Biochemist: This site on a bacterial DUF2442 domain-containing protein mixes acidic side chains with exposed aromatic ones. How does a 94-residue minibinder satisfy both?

Target: MFYKVRDVKPCSNYELLVSFMNGETKLYAVAPLFRKWKPFEMLQSTKGLFEQVKVDAGGYGISWNDEIDLSCNELYHNGVPAR

Starting binder: SEYERFERLFRNALENLLSYVSSGEFDPEKLYEGFREMVETFRKNLSEKSEYYPYFAPILGAEREVFEKALAGEITREEVKEYLESVYEKLKAQ

The predicted pose of the binder on its target:
């Protein structure tokens, strides 16, 4: 089964609780990306932006805007099991 | 923009299919089902009247032929993988 995203919940400390269509749930840490990918710095500097995350059509990723997104692959392989 | 949204959709969906083909659990029927889900998502989110439709629809048609051959056993897992890798690299170069 492909690990498409079913739901995403923004949590404290720039963490995401990600539910996958296969029934798995993972925690993904966004903060390490601030030093890796320049556009992600806006998630810290723009109040309220981090909480605006949504699941893209088909669950193939999540996005905050056209500049900042994460694929379902990234979330699945680099997230840690929540249970 | 609409183009950036659809480019993101296509790029991430292609990455998802490639990840499946590269897994140890390859099944041509499941691959084809994943492809059909991608096409349905594209069609639900991109009108045939959109100015961006001509950029994406031909790519999906070419992919259909490859996946139909895989389902029929006419090409191997490695051939499907090589094809998807080439499409993904071309997308990234644009």

Structural biologist: It starts with helix 1 lying across the site and helix 2 alongside. Every structure and binding outcome we discuss is computed, not measured.

Biochemist: Is the L9→R/E15→D variant a stronger binder than the starting baseline?

Structural biologist: No, it is predicted to be far weaker. In helix 1, L9 rests on target A57 and Y60, whereas arginine turns to D56 and S63. D15 keeps only a backbone hydrogen bond to target N73, and binder R8 loses its salt bridge to D66. New polar contacts may poorly replace nonpolar packing, though either mutation could be responsible.

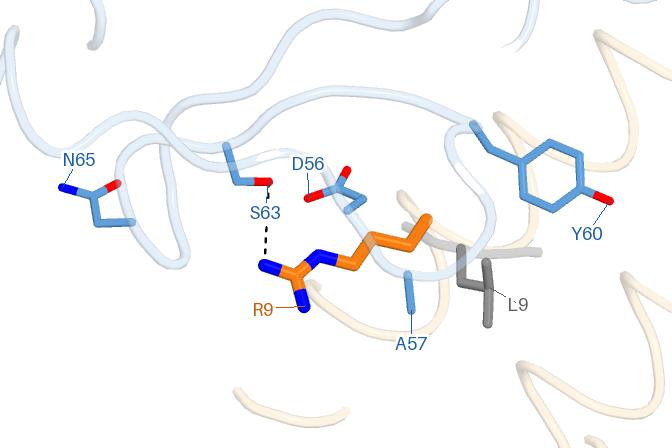
L9→R near target D56, A57, Y60 and S63, with the old side chain gray, the new orange and target residues blue. Here and below, any dashes link polar atoms that lie close in one sampled model; the discussion ignores those that don't recur across predictions.

Biochemist: Does L9→V/A13→I help or hurt?

Structural biologist: It hurts badly in the prediction. Both original helix 1 residues touch target Y60, and the variant finds no reliable placement. Beta-branched side chains may suit this helical face poorly.

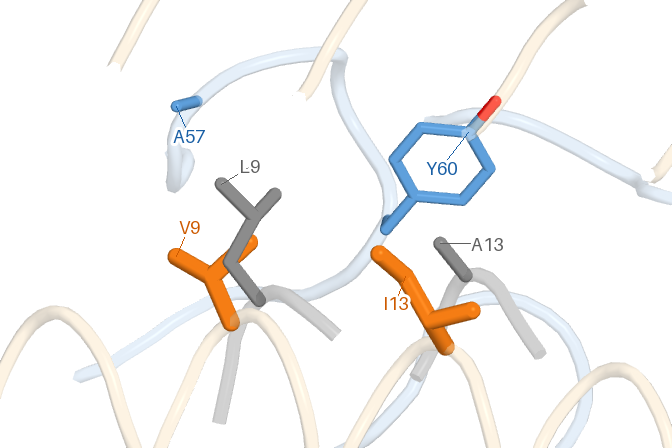
L9→V/A13→I beside target A57 and Y60.

Biochemist: How does R8→I/E37→R affect the bound state?

Structural biologist: The modelled complex is greatly destabilised, with no dependable arrangement. Binder R8 pairs with target D56 and D66, and E37, in helix 2, with target K4. Isoleucine and arginine, respectively, cannot make those salt bridges, which plausibly explains it.

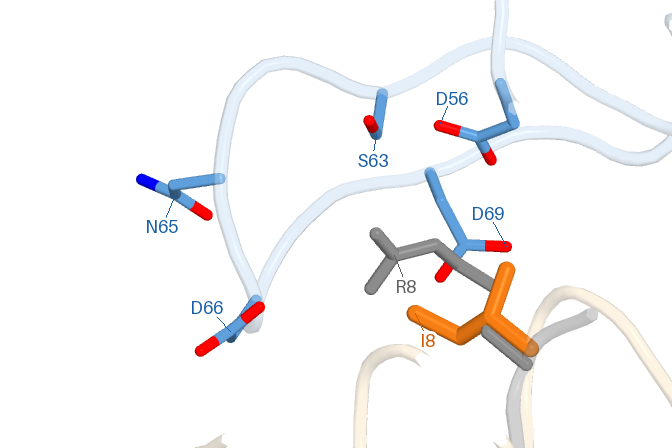
R8→I overlaid on the earlier pose, near target D56, D66 and D69.

Biochemist: Does N16→I/E37→R do anything to binding?

Structural biologist: Yes, it sharply weakens predicted binding. N16, in helix 1, lies against target F2, Y60 and C72, but the variant's placement is uncertain. Arginine facing target K4 is again suspect, although isoleucine may contribute.

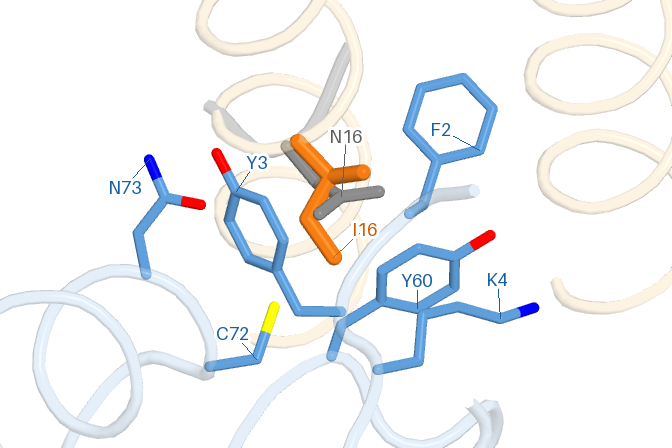
N16→I overlaid on the earlier pose, near target F2, Y60 and C72.

Biochemist: After E15→S/M38→Y, does the binder hold on more or less avidly?

Structural biologist: Much less avidly, by prediction. Serine gives up E15's contact with target N73 and only grazes S71. In helix 2, Y38 keeps the backbone hydrogen bond to target Y60 and adds packing, but binder N16 loses C72 and Y20 loses F2. That end of helix 1 may be loosening.

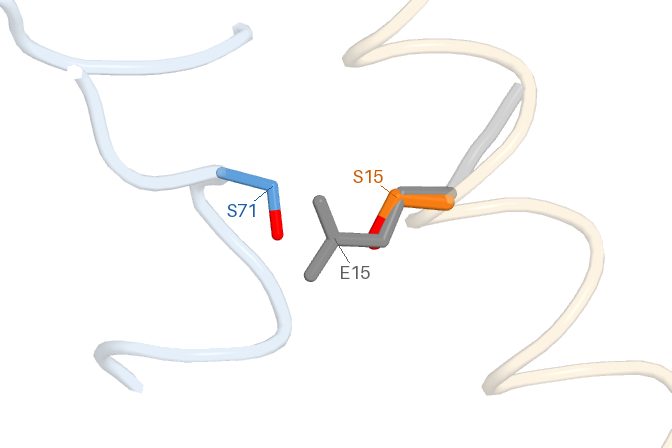
E15→S near target S71, with the old binder overlaid on the new pose.

Biochemist: Does A13→Y lose affinity?

Structural biologist: No, predicted affinity is preserved. Tyrosine meets target Y60 as alanine does, and binder N16 and M38 add contacts with M1 and Y60. There is apparently room, but no reward for filling it. The starting design remains the baseline.

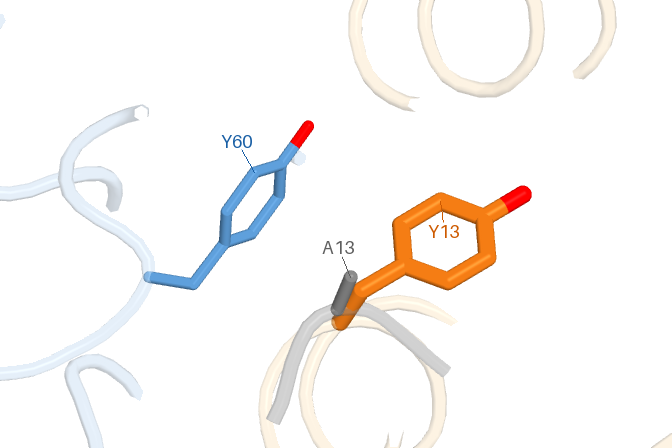
A13→Y beside target Y60.

Biochemist: Is L9→F a stronger binder?

Structural biologist: Yes, it is predicted to be stronger and becomes the baseline. Phenylalanine keeps target Y60 but drops A57, while binder T41 loses Y60. An aromatic ring probably complements that tyrosine better than leucine does.

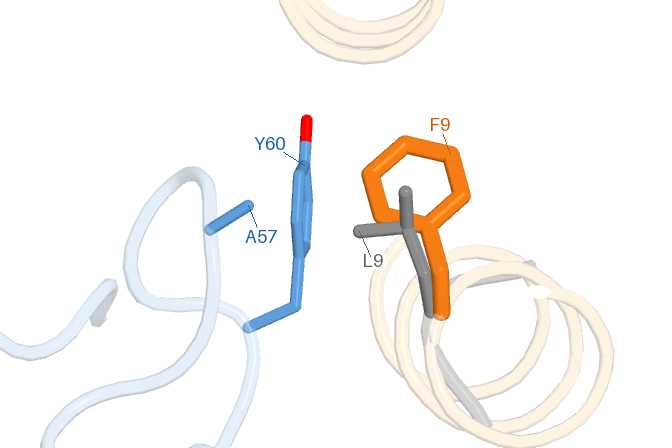
L9→F beside target A57 and Y60.

Biochemist: Does E4→K/L17→F help or hurt?

Structural biologist: It helps in the model, and both mutations carry forward. In helix 1, lysine keeps the contact with target D66 while removing a like-charge pairing. F17 reaches target M1, where leucine has no steady contact, and binder M38 settles against Y60. Either mutation could supply the gain.

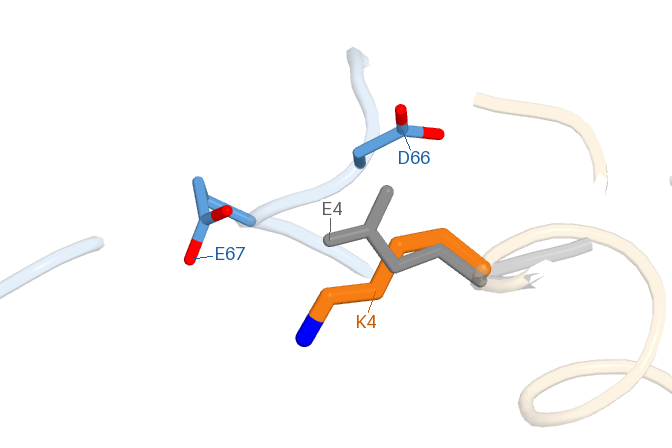
E4→K near target D66 and E67.

Biochemist: What does N16→M/E37→Y do to the bound state?

Structural biologist: Its computed stability is essentially unaltered. Methionine trades hydrogen bonds to target F2 and N73 for added packing on Y3, K4 and Y60. Y37 replaces the salt bridge to target K4 with packing there and on G58 and Y60, plus a hydrogen bond to G58's backbone. Gains and losses may cancel.

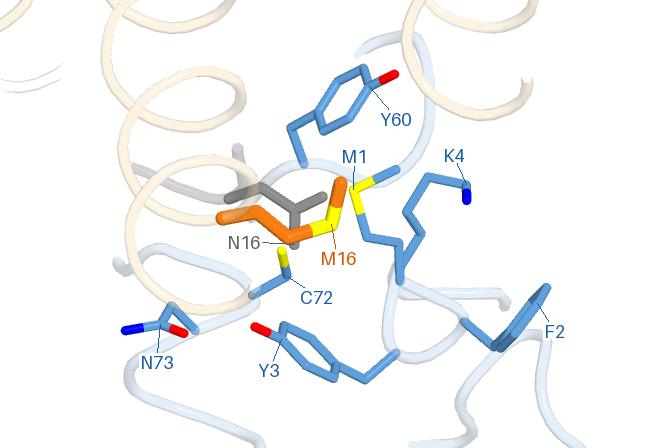
N16→M among target M1, F2, Y3, K4, Y60, C72 and N73.

Biochemist: Does Y20→F do anything to binding?

Structural biologist: Not really, it is predicted to be neutral. Either ring at this helix 1 position covers target M1 and F2, so the hydroxyl seems dispensable.

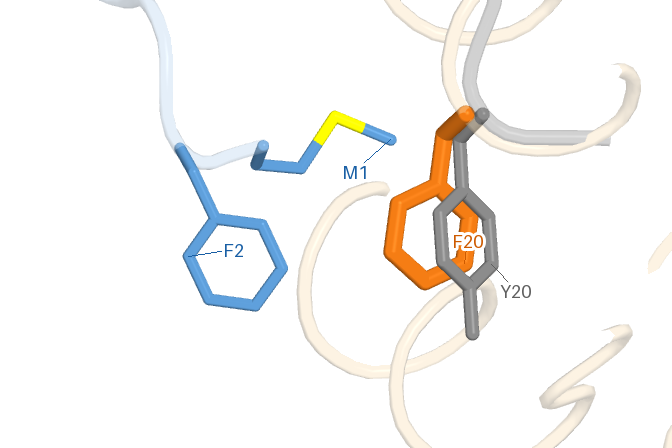
Y20→F beside target M1 and F2.

Biochemist: After S86→D, is binding more or less avid?

Structural biologist: Neither, in the model. Serine and aspartate at this helix 4 position both lack a steady target contact.

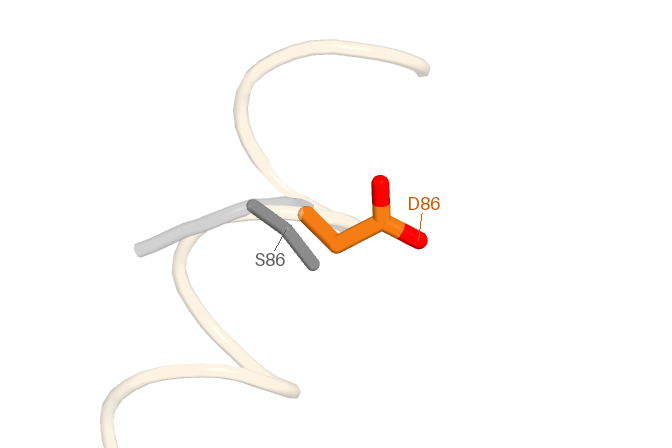
S86→D, with no target residue close enough to draw.

Biochemist: Does R8→Q/E15→R lose affinity?

Structural biologist: Yes, the predicted loss is large. Glutamine replaces salt bridges to target D56 and D66 with hydrogen bonds to N65, D66 and D69. R15 pairs with D69, abandoning E15's hydrogen bonds to S71 and N73. Binder N12 and A13 also leave Y60, suggesting that the pair shifts the helix.

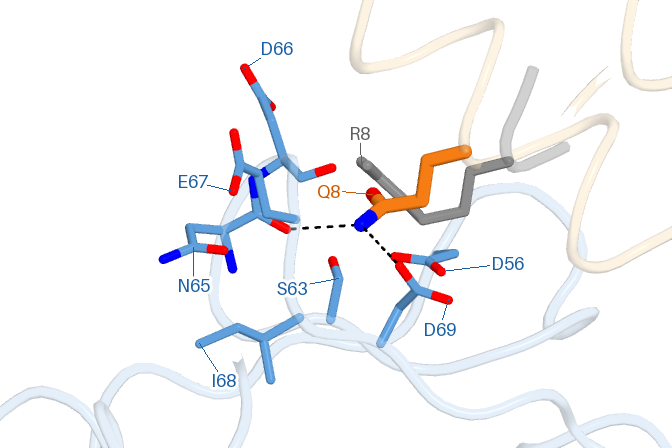
R8→Q near target D56, N65, D66 and D69.

Biochemist: Is F17→Y/E37→Q a stronger binder?

Structural biologist: No, the prediction is about equivalent. Y17 still meets target M1, while Q37 loses the salt bridge and merely brushes target K4. That bridge seems expendable, so its loss alone probably doesn't explain the E37→R results.

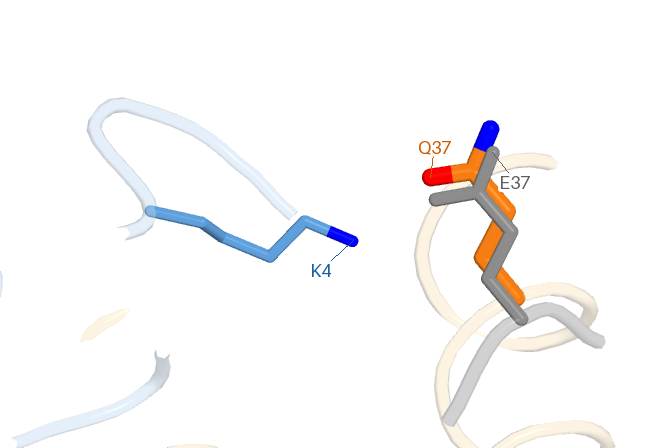
E37→Q near target K4.

Biochemist: Does N16→L/P58→G help or hurt?

Structural biologist: It is predicted to help, giving a new baseline. Leucine gives up target M1 and the hydrogen bonds to F2 and N73, but nestles among Y3, K4, Y60 and C72. Binder S19 gains a hydrogen bond to Y3. Position 58, in binder helix 3, has no steady contact either way. Leucine's shape may suit this patch, since the isoleucine and methionine variants bring no gain, but all three come with a second mutation.

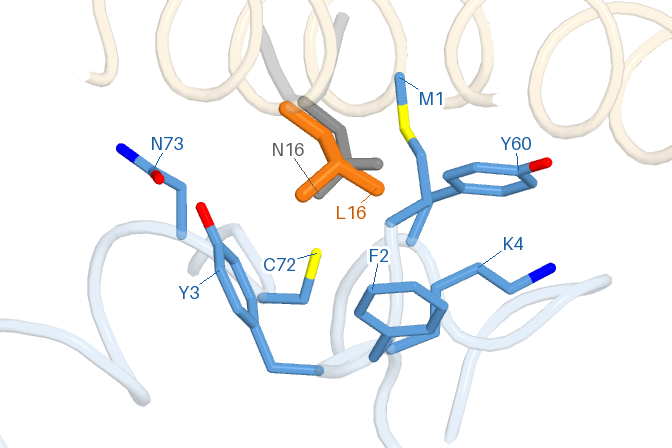
N16→L among target F2, Y3, K4, Y60, C72 and N73.

Biochemist: How does L71→V/V87→L affect the bound state?

Structural biologist: The modelled complex is about as stable. These positions, in binder helices 3 and 4, have no lasting target contact before or after.

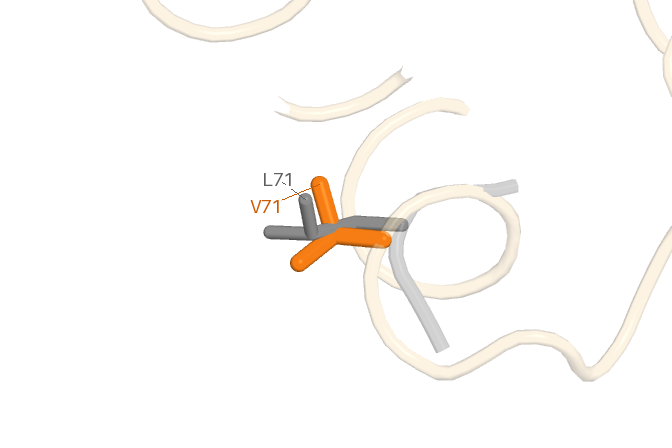
L71→V, with no target residue close enough to draw.

Biochemist: Does Y20→F/T41→A do anything to binding?

Structural biologist: Not really, by prediction. The ring at binder position 20 moves from target M1 to F2. In helix 2, alanine gives up threonine's packing on A57 and Y60, only skimming G58 and Y60. Binder F9 picks up A57, perhaps compensating.

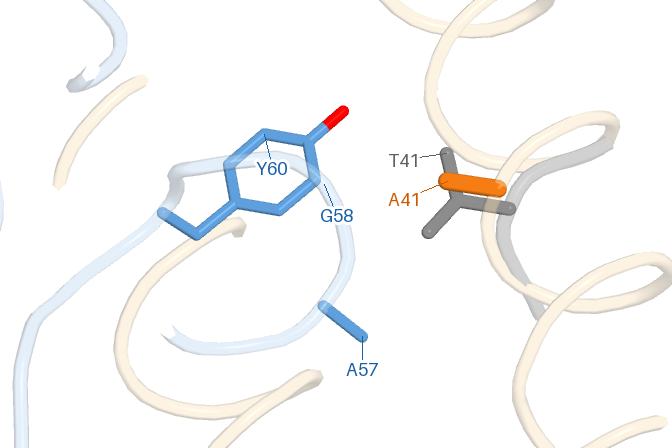
T41→A near target A57, G58 and Y60.

Biochemist: With T41→A alone, is binding more or less avid?

Structural biologist: Predicted binding looks unchanged. Alanine just grazes target G58, binder F9 again takes up A57, and E15 gains a hydrogen bond to N73. Threonine's packing appears replaceable.

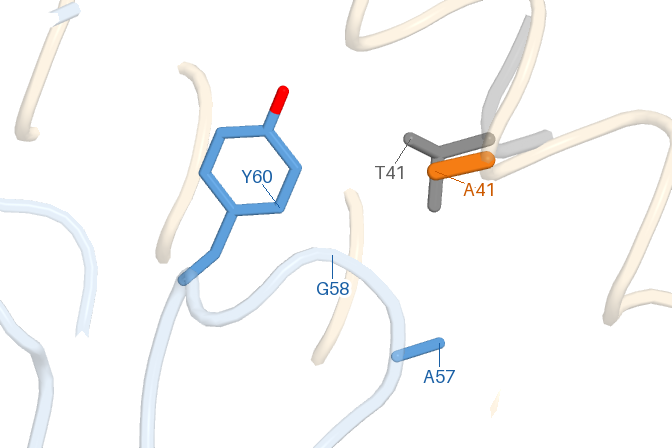
T41→A alone, near target A57, G58 and Y60.

Biochemist: Does N12→Y lose affinity?

Structural biologist: Yes, predicted affinity falls. In helix 1, tyrosine keeps asparagine's contacts with target Y60 and S71, adds G61 and L70, and hydrogen-bonds to D69. However, binder K4 and R8 both lose D66, and R8 also leaves S63. The bulky ring probably displaces these neighbours.

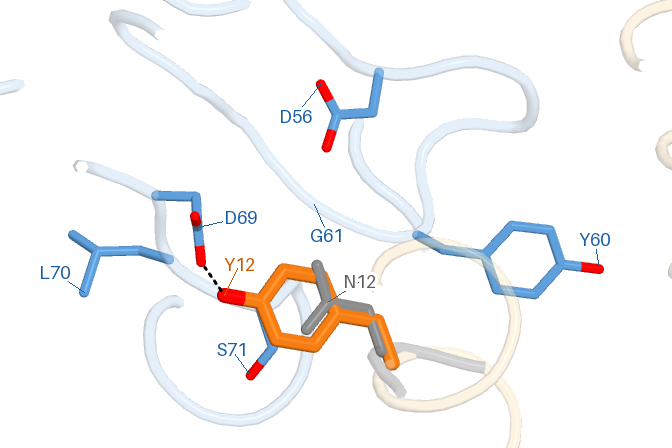
N12→Y among target Y60, G61, D69, L70 and S71.

Biochemist: Which design comes out best over all the rounds?

Structural biologist: The one carrying E4→K/L9→F/N16→L/L17→F/P58→G. It is predicted to bind far better than the start, with a confidently modelled interface.

Final binder: SEYKRFERFFRNALELFLSYVSSGEFDPEKLYEGFREMVETFRKNLSEKSEYYPYFAGILGAEREVFEKALAGEITREEVKEYLESVYEKLKAQ

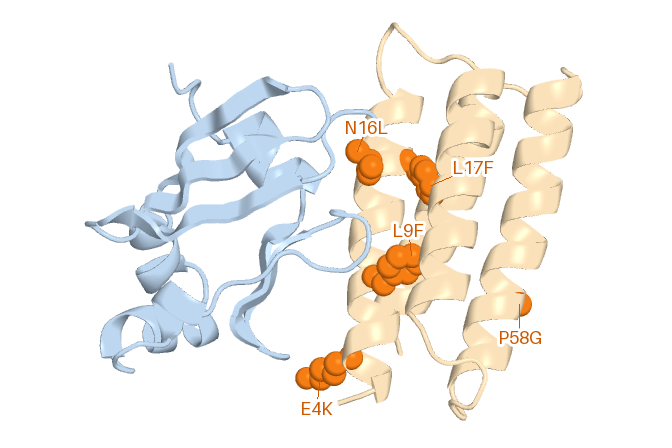
The final complex, with the target pale blue, the binder pale orange and side chains that differ from the start as orange spheres.

Biochemist: So what does this target want?

Structural biologist: The predictions favor positive charge facing its acidic patch: binder R8 pairs with D56 and D66, R11 with D69, and binder K4 with E67. Around target Y60 they favor an aromatic ring at binder position 9 and a compact residue at 12. Leucine at 16 appears to suit the patch beside Y3 and C72, though it is never tested alone. Binder E15 and S19 supply hydrogen bonds around S71, N73 and Y3, while positions 13, 20 and 41 tolerate the single mutations tried.

The predictions disfavor tyrosine at 12. On the evidence of paired mutations only, they also argue against replacing R8 or E15, putting arginine at 9 or 37, or placing beta-branched residues at 9, 13 or 16.